# Binder side chains at the charged strand face of a DUF4139 domain

Target, a DUF4139 domain-containing protein from a Deltaproteobacteria bacterium (possibly one domain of it): MFGLFRKTPKLEARFEPRVAVGRELAREVQVAGELTLRNAGRDTELTDLELVLVAGSTRRIDLALPDEWRGSVRVPAGGELRQTVDWTVKLAAPMRASSAEIQVNTTEGGKRRPLAMTPPFPLGNE

Starting antibody Fv, heavy chain then light chain: VH: EVQLVESGGGLVQPGGSLRLSCAASGFTHPIRYMHWVRQAPGKGLEWVAYIKVNSGRTDYADSVKGRFTISADTSKNTAYLQMNSLRAEDTAVYYCSRNDNIGDNQRLMQYWGQGTLVTVSS VL: DIQMTQSPSSLSASVGDRVTITCRASQAILKFLAWYQQKPGKAPKLLIYAADTLQSGVPSRFSGSGSGTDFTLTISSLQPEDFATYYCQSDYFDFTFGQGTKVEIK

The predicted pose of the binder on its target:
């Protein structure tokens, strides 16, 4: 426990869905709600953030980055970023997964790495 | 009927430069994501670079970072790999690869070109 | 960086045999792993993505399994056209390939 987590960013992601649904006839998925990134570690500068919806372990959907999170974003120790999001993505095949997660990736020190993954949230089927 | 065609390979001296092209045709949409992957003679596959065209996001293998630049021209449906400061260990067949997906799985290396040979030798 | 280690490096088998190739990731990648087939002088061909999802047009004798760090490609009944080198690849946040497994037909 000592020291390991204090030398790298400790980002925790949480998503509170207002809408999380796959629409079969429209061939789309909508995910809307509050996305929170909480920094449990030291003052951190995040660059090149990337958000990916992971549904049913087989579907990976790139999500548009909120304008406020583009480029370089500073998150003080114990601070958080909180953003209302509303994504609708057209799909070639119907979304039938019953749960999803949001993966947060960044570039640090010239290397790509994952920062956090939200807990799974239910994905409805309409 | 989708097709990817690499070109621009050849023999180049160490320290030299070369620009590879990857022309796409038959896909349902313009280039959105493109990878370059290389394979040294008798060796395995090595991922080289990737571009997400709509955001301009690029990523590179450590072995080429700072020397290679990936780009794309959607009006020409063509991706490029600019290779500078070439070394003997860059000798390989270079493949481009993309998918034809909408919405999801847009990073898959679903379709591949035939490859173009780059030889870096004195 | 994720390292992908395949086993075995090569194998020989007879037509009709069940063939199993394993791939180990140096850190957990959920199910974001792909398998490729490459025949001599040809470009690689995607077989499986998301660990167990068969790419369109790939024969059903190919299957994949696993999650986390340990993954398996299985050919249930080896055919003469399956002579090739097989690669796994992480598809989580990077795109690292394994070193390859050469499958030779006896």
């Amino acid at each position: 426990m000592f020291g390991l987590f204090r030398k790298t960013p400790k980002l925790e992601a949480r998503f509170e869905p207002r809408v999380a649904v796959g629409r079969e006839l429209a061939r789309e998925v909508q995910v809307a709600g509050e996305l929170t990134l909480r920094n449990a570690g030291r003052d951190t500068e995040l660059t090149d953030l990337e958000l990916v919806l992971v549904a049913g372990s087989t579907r990976r959907i790139d999500l548009a980055l909120p304008d406020e999170w583009r480029g370089s974003v500073r998150v003080p120790a114990g601070g958080e970023l909180r953003q209302t999001v509303d994504w609708t993505v057209k799909l070639a095949a119907p979304m039938r997964a019953s749960s999803a997660e949001i993966q947060v990736n960044t570039t640090e020190g010239g290397k790509r790495r994952p920062l956090a993954m939200t807990p799974p949230f239910p994905l409805g089927n309409e | 009927e989708v097709q990817l065609v690499e070109s621009g390979g050849g023999l180049v001296q160490p320290g030299g430069s070369l620009r590879l092209s990857c022309a796409a045709s038959g896909f349902t949409h313009p280039i959105r994501y493109m990878h370059w992957v290389r394979q040294a003679p008798g060796k395995g596959l090595e991922w080289v670079a990737y571009i997400k065209v709509n955001s301009g996001r690029t990523d590179y293998a450590d072995s080429v970072k700072g020397r290679f630049t990936i780009s794309a021209d959607t009006s020409k449906n063509t991706a490029y790999l600019q290779m500078n400061s070439l070394r003997a260990e860059d000798t390989a067949v270079y493949y481009c690869s993309r998918n034809d997906n909408i919405g999801d799985n847009q990073r898959l290396m679903q379709y591949w070109g035939q490859g173009t040979l780059v030889t870096v030798s004195s | 960086d994720i390292q992908m280690t395949q086993s075995p490096s090569s194998l020989s088998a007879s037509v009709g045999d069940r063939v199993t190739i394993t791939c180990r990731a140096s850190q957990a990648i959920l199910k974001f792993l792909a398998w490729y087939q490459q025949k001599p002088g040809k470009a690689p061909k995607l077989l499986i993505y998301a660990a167990d999802t068969l790419q369109s047009g790939v024969p059903s004798r190919f299957s994949g399994s696993g999650s986390g760090t340990d993954f398996t490609l299985t050919i249930s009944s080896l055919q003469p056209e399956d002579f090739a080198t097989y690669y796994c690849q992480s598809d989580y946040f990077d795109f690292t390939f394994g070193q390859g497994t050469k499958v030779e037909i006896k």

Residues are numbered sequentially along each chain, not by an antibody scheme. The site is mostly strand and strongly charged: the target's E50 and D62 lie among its R59, R60, R112 and R113, with nonpolar patches at V54, I61, L91 and P114. In the starting design, heavy-chain K52 and R107 formed salt bridges with the target's D62, heavy-chain D104 paired with R59, and light-chain D91 with R60. Light-chain F32 lay on V54 and R60, and light-chain F93 on R112, R113 and P114. Both the structures and the outcomes reported here were computed, with each predicted complex scored at its binding interface; nothing was measured.

## CDR-H3 tip and CDR-L1

One candidate carried heavy-chain G103->D/light-chain L30->F/Y49->H. Heavy-chain G103 had lain lightly against the target's I61, D62 and V89 to L91; light-chain L30 grazed M117 and Y49 grazed T58. The candidate scored below the baseline, which was kept. D103 now packed on V89, while F30 and H49 made no lasting contact. A charged side chain against a nonpolar valine may have been a poor exchange, though the substitutions were not separated.

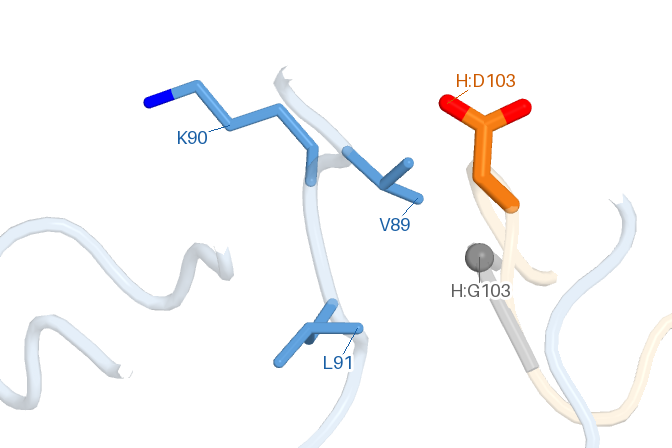
Heavy-chain G103->D near the target's V89, K90 and L91 (blue), with the old side chain in gray and the new one in orange. Here and below, any dashes link polar atoms that lie close in one sampled model; the description keeps to bonds found in a majority of the models.

The next candidate combined heavy-chain N54->S/N101->G with light-chain L30->R. Neither heavy-chain asparagine had a lasting contact, and L30 only grazed the target's M117. This candidate scored above the baseline and replaced it. R30 formed a salt bridge with the target's E101, S54 and G101 still touched nothing, and the neighboring heavy-chain I102 now packed on A92. The new charge pair is a plausible contributor, but the gain belongs to the set.

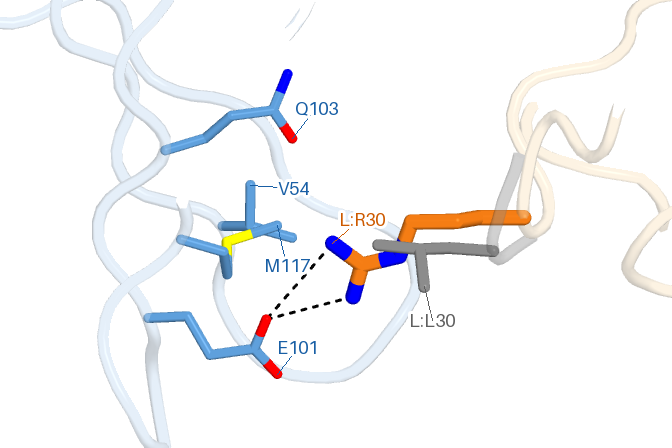
Light-chain L30->R with the target's V54, E101, Q103 and M117.

## CDR-H2 and CDR-L3 around R112

Heavy-chain D59->E/light-chain Y92->H/F93->L came next. Heavy-chain D59 had grazed the target's G110 and R112, light-chain Y92 hydrogen-bonded to Q103, and F93 packed across N105, R112, R113 and P114. The candidate scored far below the baseline, which stayed in place. E59 did gain a salt bridge with R112, but H92 lost the bond to Q103 and L93 kept only a faint touch on R112. The lost light-chain contacts probably outweighed the added charge pair.

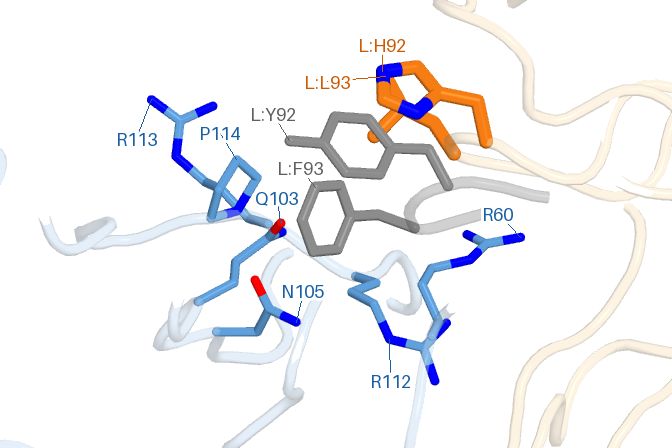
Light-chain Y92->H and F93->L with the target's R60, Q103, N105, R112, R113 and P114.

A single substitution, heavy-chain R57->G, followed. R57 had formed salt bridges with the target's D48 and E50, hydrogen-bonded through its side chain to the backbone of L49, and packed on R112 despite the like charge. The candidate scored far below the baseline and was not carried forward. G57 touched nothing, and a new hydrogen bond from heavy-chain Y33 to E50 did not compensate. Glycine has neither charge nor reach, which likely explains the loss.

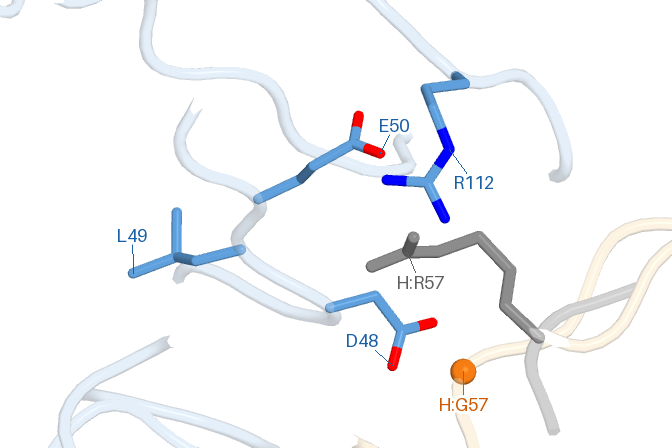
Heavy-chain R57->G with the target's D48, L49, E50 and R112.

## The acidic pair E50 and D62

Heavy-chain R107->L/light-chain Y92->K was then modelled. R107 had bridged the target's E50 and D62 while lying close to R60; Y92 had hydrogen-bonded to Q103. The candidate scored far below the baseline, which was retained. The prediction no longer placed the binder with confidence, so no new contacts can be read. Leucine cannot pair with the two acids, a likely part of the problem, although K92 may share the blame.

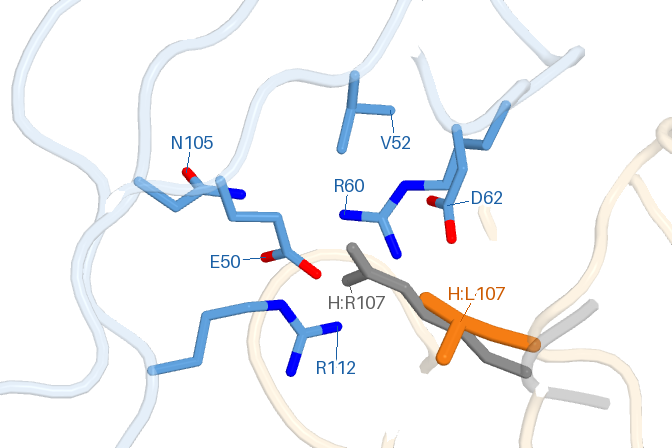
Heavy-chain R107->L with the target's E50, V52, R60, D62, N105 and R112.

Another candidate held heavy-chain K52->E/I102->V/R107->Y. K52 and R107 had each formed salt bridges with the target's E50 and D62, and I102 had packed on L91 and A92. It too scored far below the baseline, leaving that design unchanged, and again the complex could not be placed reliably. Glutamate at 52 would set negative charge against negative charge, a probable contributor that cannot be isolated here.

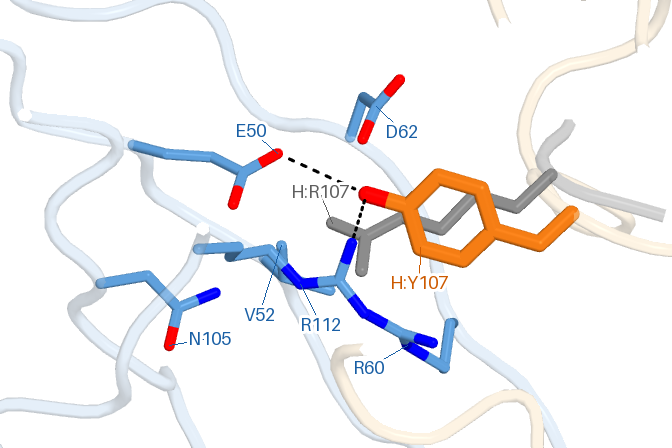
Heavy-chain R107->Y with the target's E50, V52, R60, D62, N105 and R112.

## CDR-H3 tip at K90 to A92

Heavy-chain I102->P was tried alone. I102 had packed on the target's L91 and A92. The candidate scored above the baseline and became the new one. P102 kept both contacts and added K90, while light-chain F93 lost its packing on R113. Proline is nonpolar like isoleucine but more rigid, which may help hold the loop against this patch.

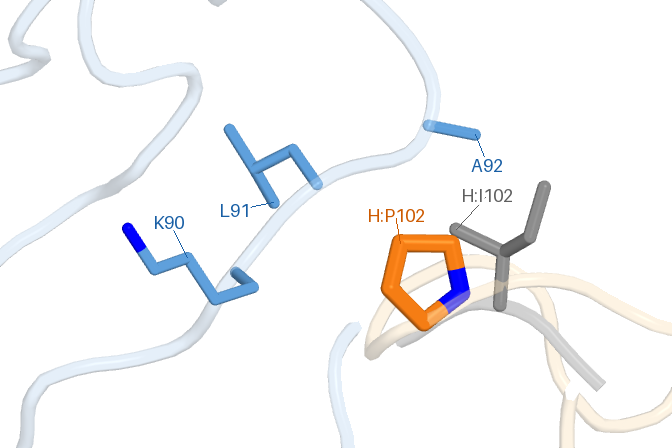
Heavy-chain I102->P with the target's K90, L91 and A92.

Heavy-chain G103->D/light-chain F93->W came next. G103 now shared a backbone-to-backbone hydrogen bond with the target's K90, and F93 packed on P114. The candidate scored far below the baseline, which stood. D103 only brushed V89 and K90, W93 remained on P114, and nearby heavy-chain P102 lost its packing on K90. Any side chain at 103 may crowd this close backbone contact, but the larger W93 could also have contributed.

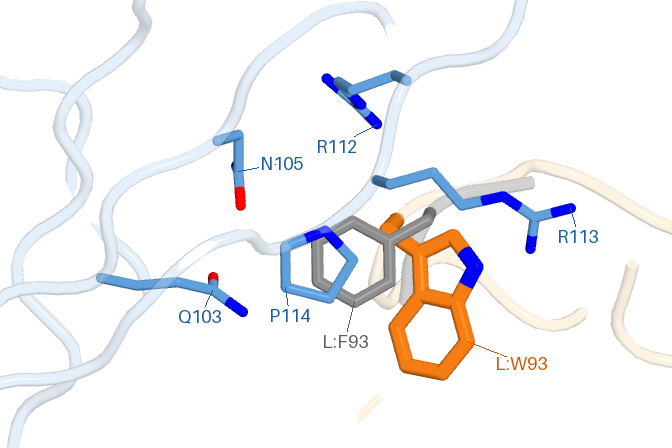
Light-chain F93->W with the target's Q103, N105, R112, R113 and P114.

## Light chain over R60

The candidate with light-chain F32->N/D91->W altered two neighbors of the target's R60. F32 had packed on V54 and R60; D91 had held R60 by a salt bridge and a hydrogen bond from its own backbone. The candidate scored far below the baseline and was dropped, with no reliable placement of the binder. Tryptophan cannot supply the negative charge that R60 had faced, a likely cause, though the loss of F32 is not separable from it.

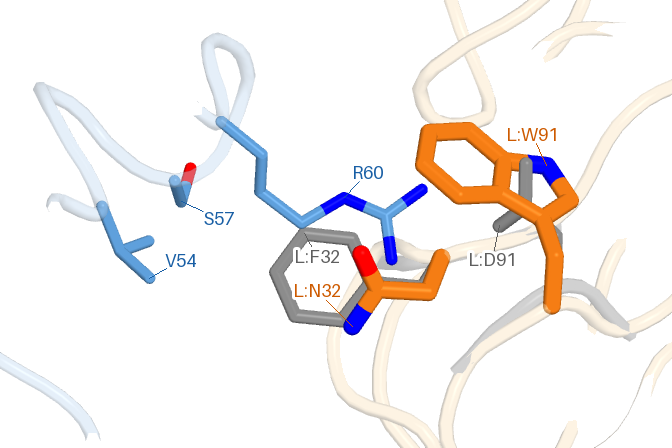
Light-chain F32->N and D91->W, laid onto the earlier design's pose, with the target's V54, S57 and R60.

Light-chain Y92->L was tested by itself. Y92 now made only light contact with the target's R60, Q103 and M117. Even so, the candidate scored far below the baseline, which was kept, and the binder's placement became uncertain. Leucine lacks a polar group to offer Q103, but contacts this slight do not account for so large a drop.

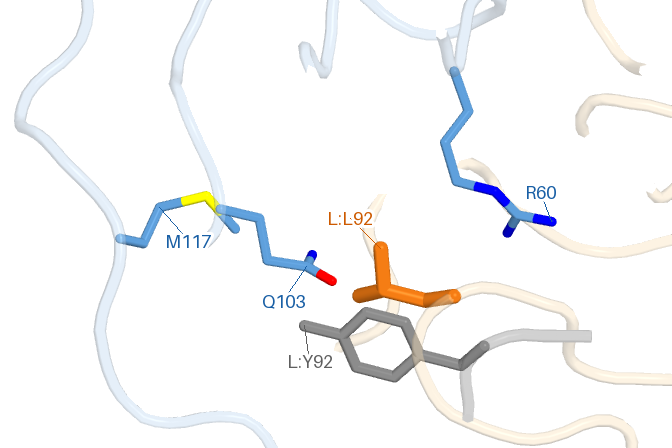
Light-chain Y92->L with the target's R60, Q103 and M117.

Heavy-chain D104->N/light-chain F32->Y followed. D104 had formed a salt bridge with the target's R59, packed on I61 and L91, and hydrogen-bonded through its side chain to the backbone of A92; F32 had packed on V54 and R60. The candidate scored far below the baseline, which remained. The binder shifted to a different pose, with N104 at D86 and W87 and Y32 at L65 and R70. Neutral asparagine cannot keep the salt bridge with R59, which may have favored the move, but F32->Y was also present.

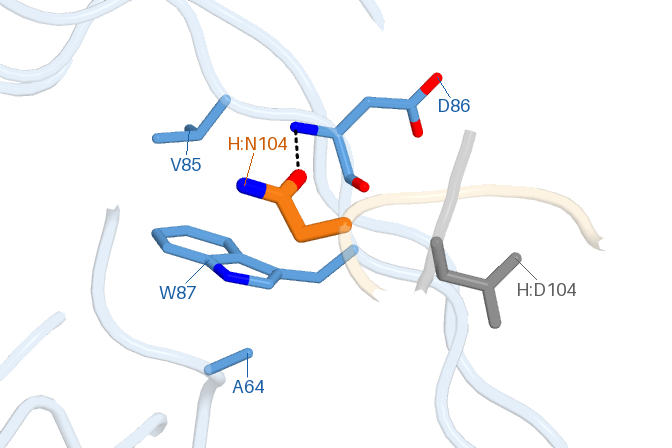
Heavy-chain D104->N, with the old binder laid onto the new pose, and the target's A64, V85, D86 and W87.

## CDR-H2, CDR-H3 and CDR-L1 revisited

Heavy-chain R57->G/P102->L was joined to light-chain F93->Y. R57 had bridged the target's E50 and packed on R112, P102 had covered K90, L91 and A92, and F93 had packed on P114. The candidate scored far below the baseline and was set aside. G57 touched nothing, L102 lost K90, and Y93 packed on R113 as well as P114. The missing arginine is the likeliest cause, since R57->G alone had already scored far below its own baseline.

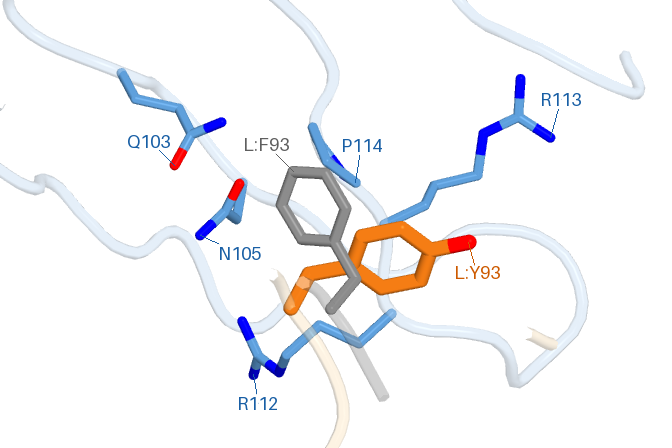
Light-chain F93->Y with the target's Q103, N105, R112, R113 and P114.

Next came heavy-chain G103->Q/light-chain R30->K/K31->Y. G103 had its backbone bond to the target's K90, R30 its salt bridge with E101, and K31 a light touch on S57. The candidate scored far below the baseline, which was unchanged, and the binder could not be placed confidently. Lysine at 30 keeps the positive charge, so charge alone does not explain the result, and the contacts do not show which substitution mattered most.

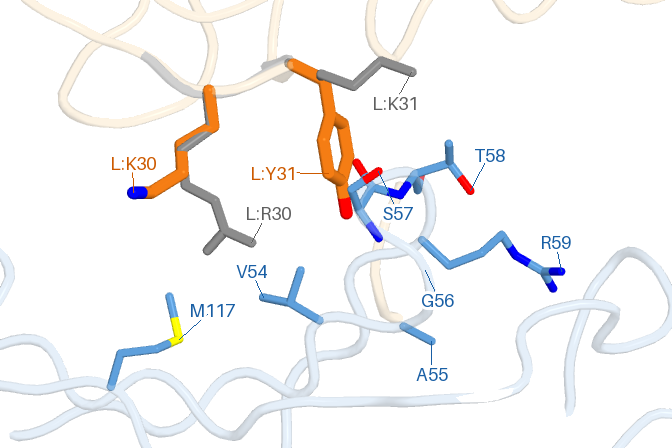
Light-chain R30->K and K31->Y, laid onto the earlier design's pose, with the target's V54 to R59 and M117.

Heavy-chain Y33->R/R57->T was then combined with light-chain D52->E. Y33 had packed on and hydrogen-bonded to the target's D62, R57 had bridged E50 and packed on R112, and D52 had grazed T58. The candidate scored below the baseline, though not far below, and was not adopted. R33 bridged both E50 and D62, but K52 lost its own bridge to D62; T57 kept only the packing on R112, and E52 touched nothing. The new arginine perhaps largely replaced existing charge pairs instead of adding to them.

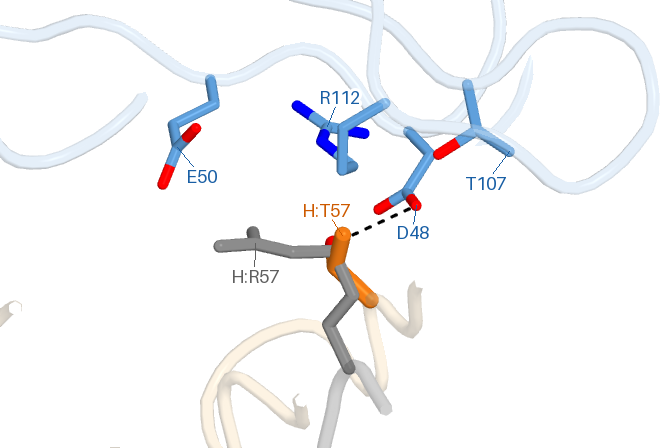
Heavy-chain R57->T with the target's D48, E50, T107 and R112.

## CDR-L3 and CDR-H2 at the strand edge

Light-chain Y92->N/F93->V changed adjacent positions. Y92 had lightly touched the target's R60, Q103 and M117, and F93 had packed on P114. The candidate scored above the baseline and took its place. N92 hydrogen-bonded to Q103, and V93 packed on N105, R112, R113 and P114. A small polar residue beside a compact nonpolar one seems to suit this edge, though the two effects were not separated.

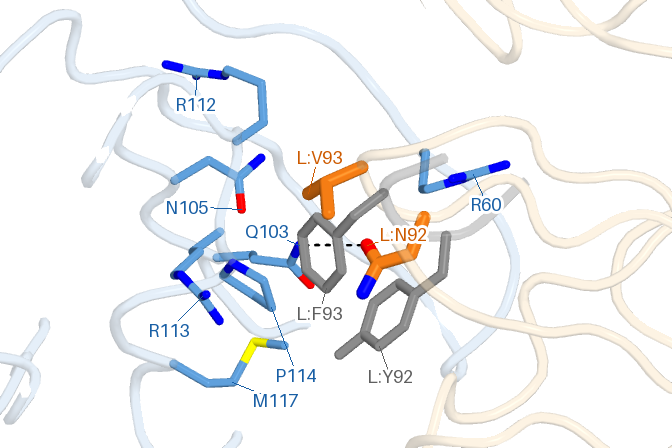
Light-chain Y92->N and F93->V with the target's R60, Q103, N105, R112, R113, P114 and M117.

Heavy-chain R57->Y/P102->L was modelled with light-chain R30->P. R57 had bridged the target's E50 and packed on R112, P102 had covered K90, L91 and A92, and R30 had bridged E101 and packed on M117. The candidate scored far below the baseline, which was retained. Y57 packed on T107 instead, L102 lost K90, and P30 touched nothing. Two salt bridges disappeared together, a likely reason for the drop.

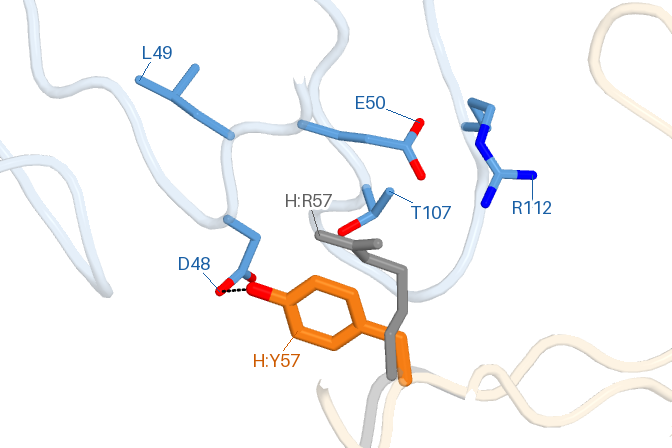
Heavy-chain R57->Y with the target's D48, L49, E50, T107 and R112.

## The final interface

The best design overall was therefore the one that gained light-chain N92 and V93, on top of heavy-chain S54, G101 and P102 and light-chain R30. It scored far above the starting design, and its predicted interface was confident.

Final design, heavy chain then light chain: VH: EVQLVESGGGLVQPGGSLRLSCAASGFTHPIRYMHWVRQAPGKGLEWVAYIKVSSGRTDYADSVKGRFTISADTSKNTAYLQMNSLRAEDTAVYYCSRNDGPGDNQRLMQYWGQGTLVTVSS VL: DIQMTQSPSSLSASVGDRVTITCRASQAIRKFLAWYQQKPGKAPKLLIYAADTLQSGVPSRFSGSGSGTDFTLTISSLQPEDFATYYCQSDNVDFTFGQGTKVEIK

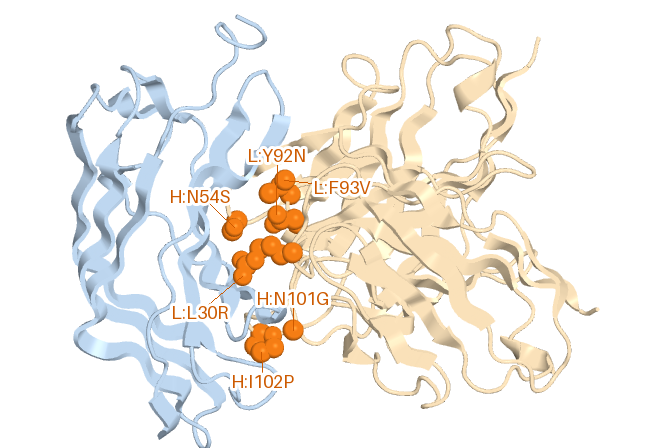
The whole final complex, target in pale blue and binder in pale orange, with side chains that differ from the start as orange spheres.

## What this target wants from a binder

The predictions favor matching the target's charges. Opposite its E50 and D62, they favor positive side chains at heavy-chain 52, 57 and 107. The evidence is firmest for R57, whose loss was tested alone; K52 and R107 were changed only in company. Opposite R59 and R60, acids at heavy-chain 104 and light-chain 91 are favored, again from combined substitutions. Light-chain R30 suits E101, and F, K and P there all appeared in lower-scoring combinations.

At K90 to A92, the predictions favor P102 over isoleucine, a comparison made in isolation, followed by a bare glycine at 103, where D and Q never appeared in an improved design. On the light chain, F32 is best left over V54 and R60. N92 and V93 are favored as a pair, while leucine at 92 is best avoided. More generally, the predictions warn against removing or reversing charge beside E50 and D62, and against assuming that one new salt bridge will repay contacts lost elsewhere.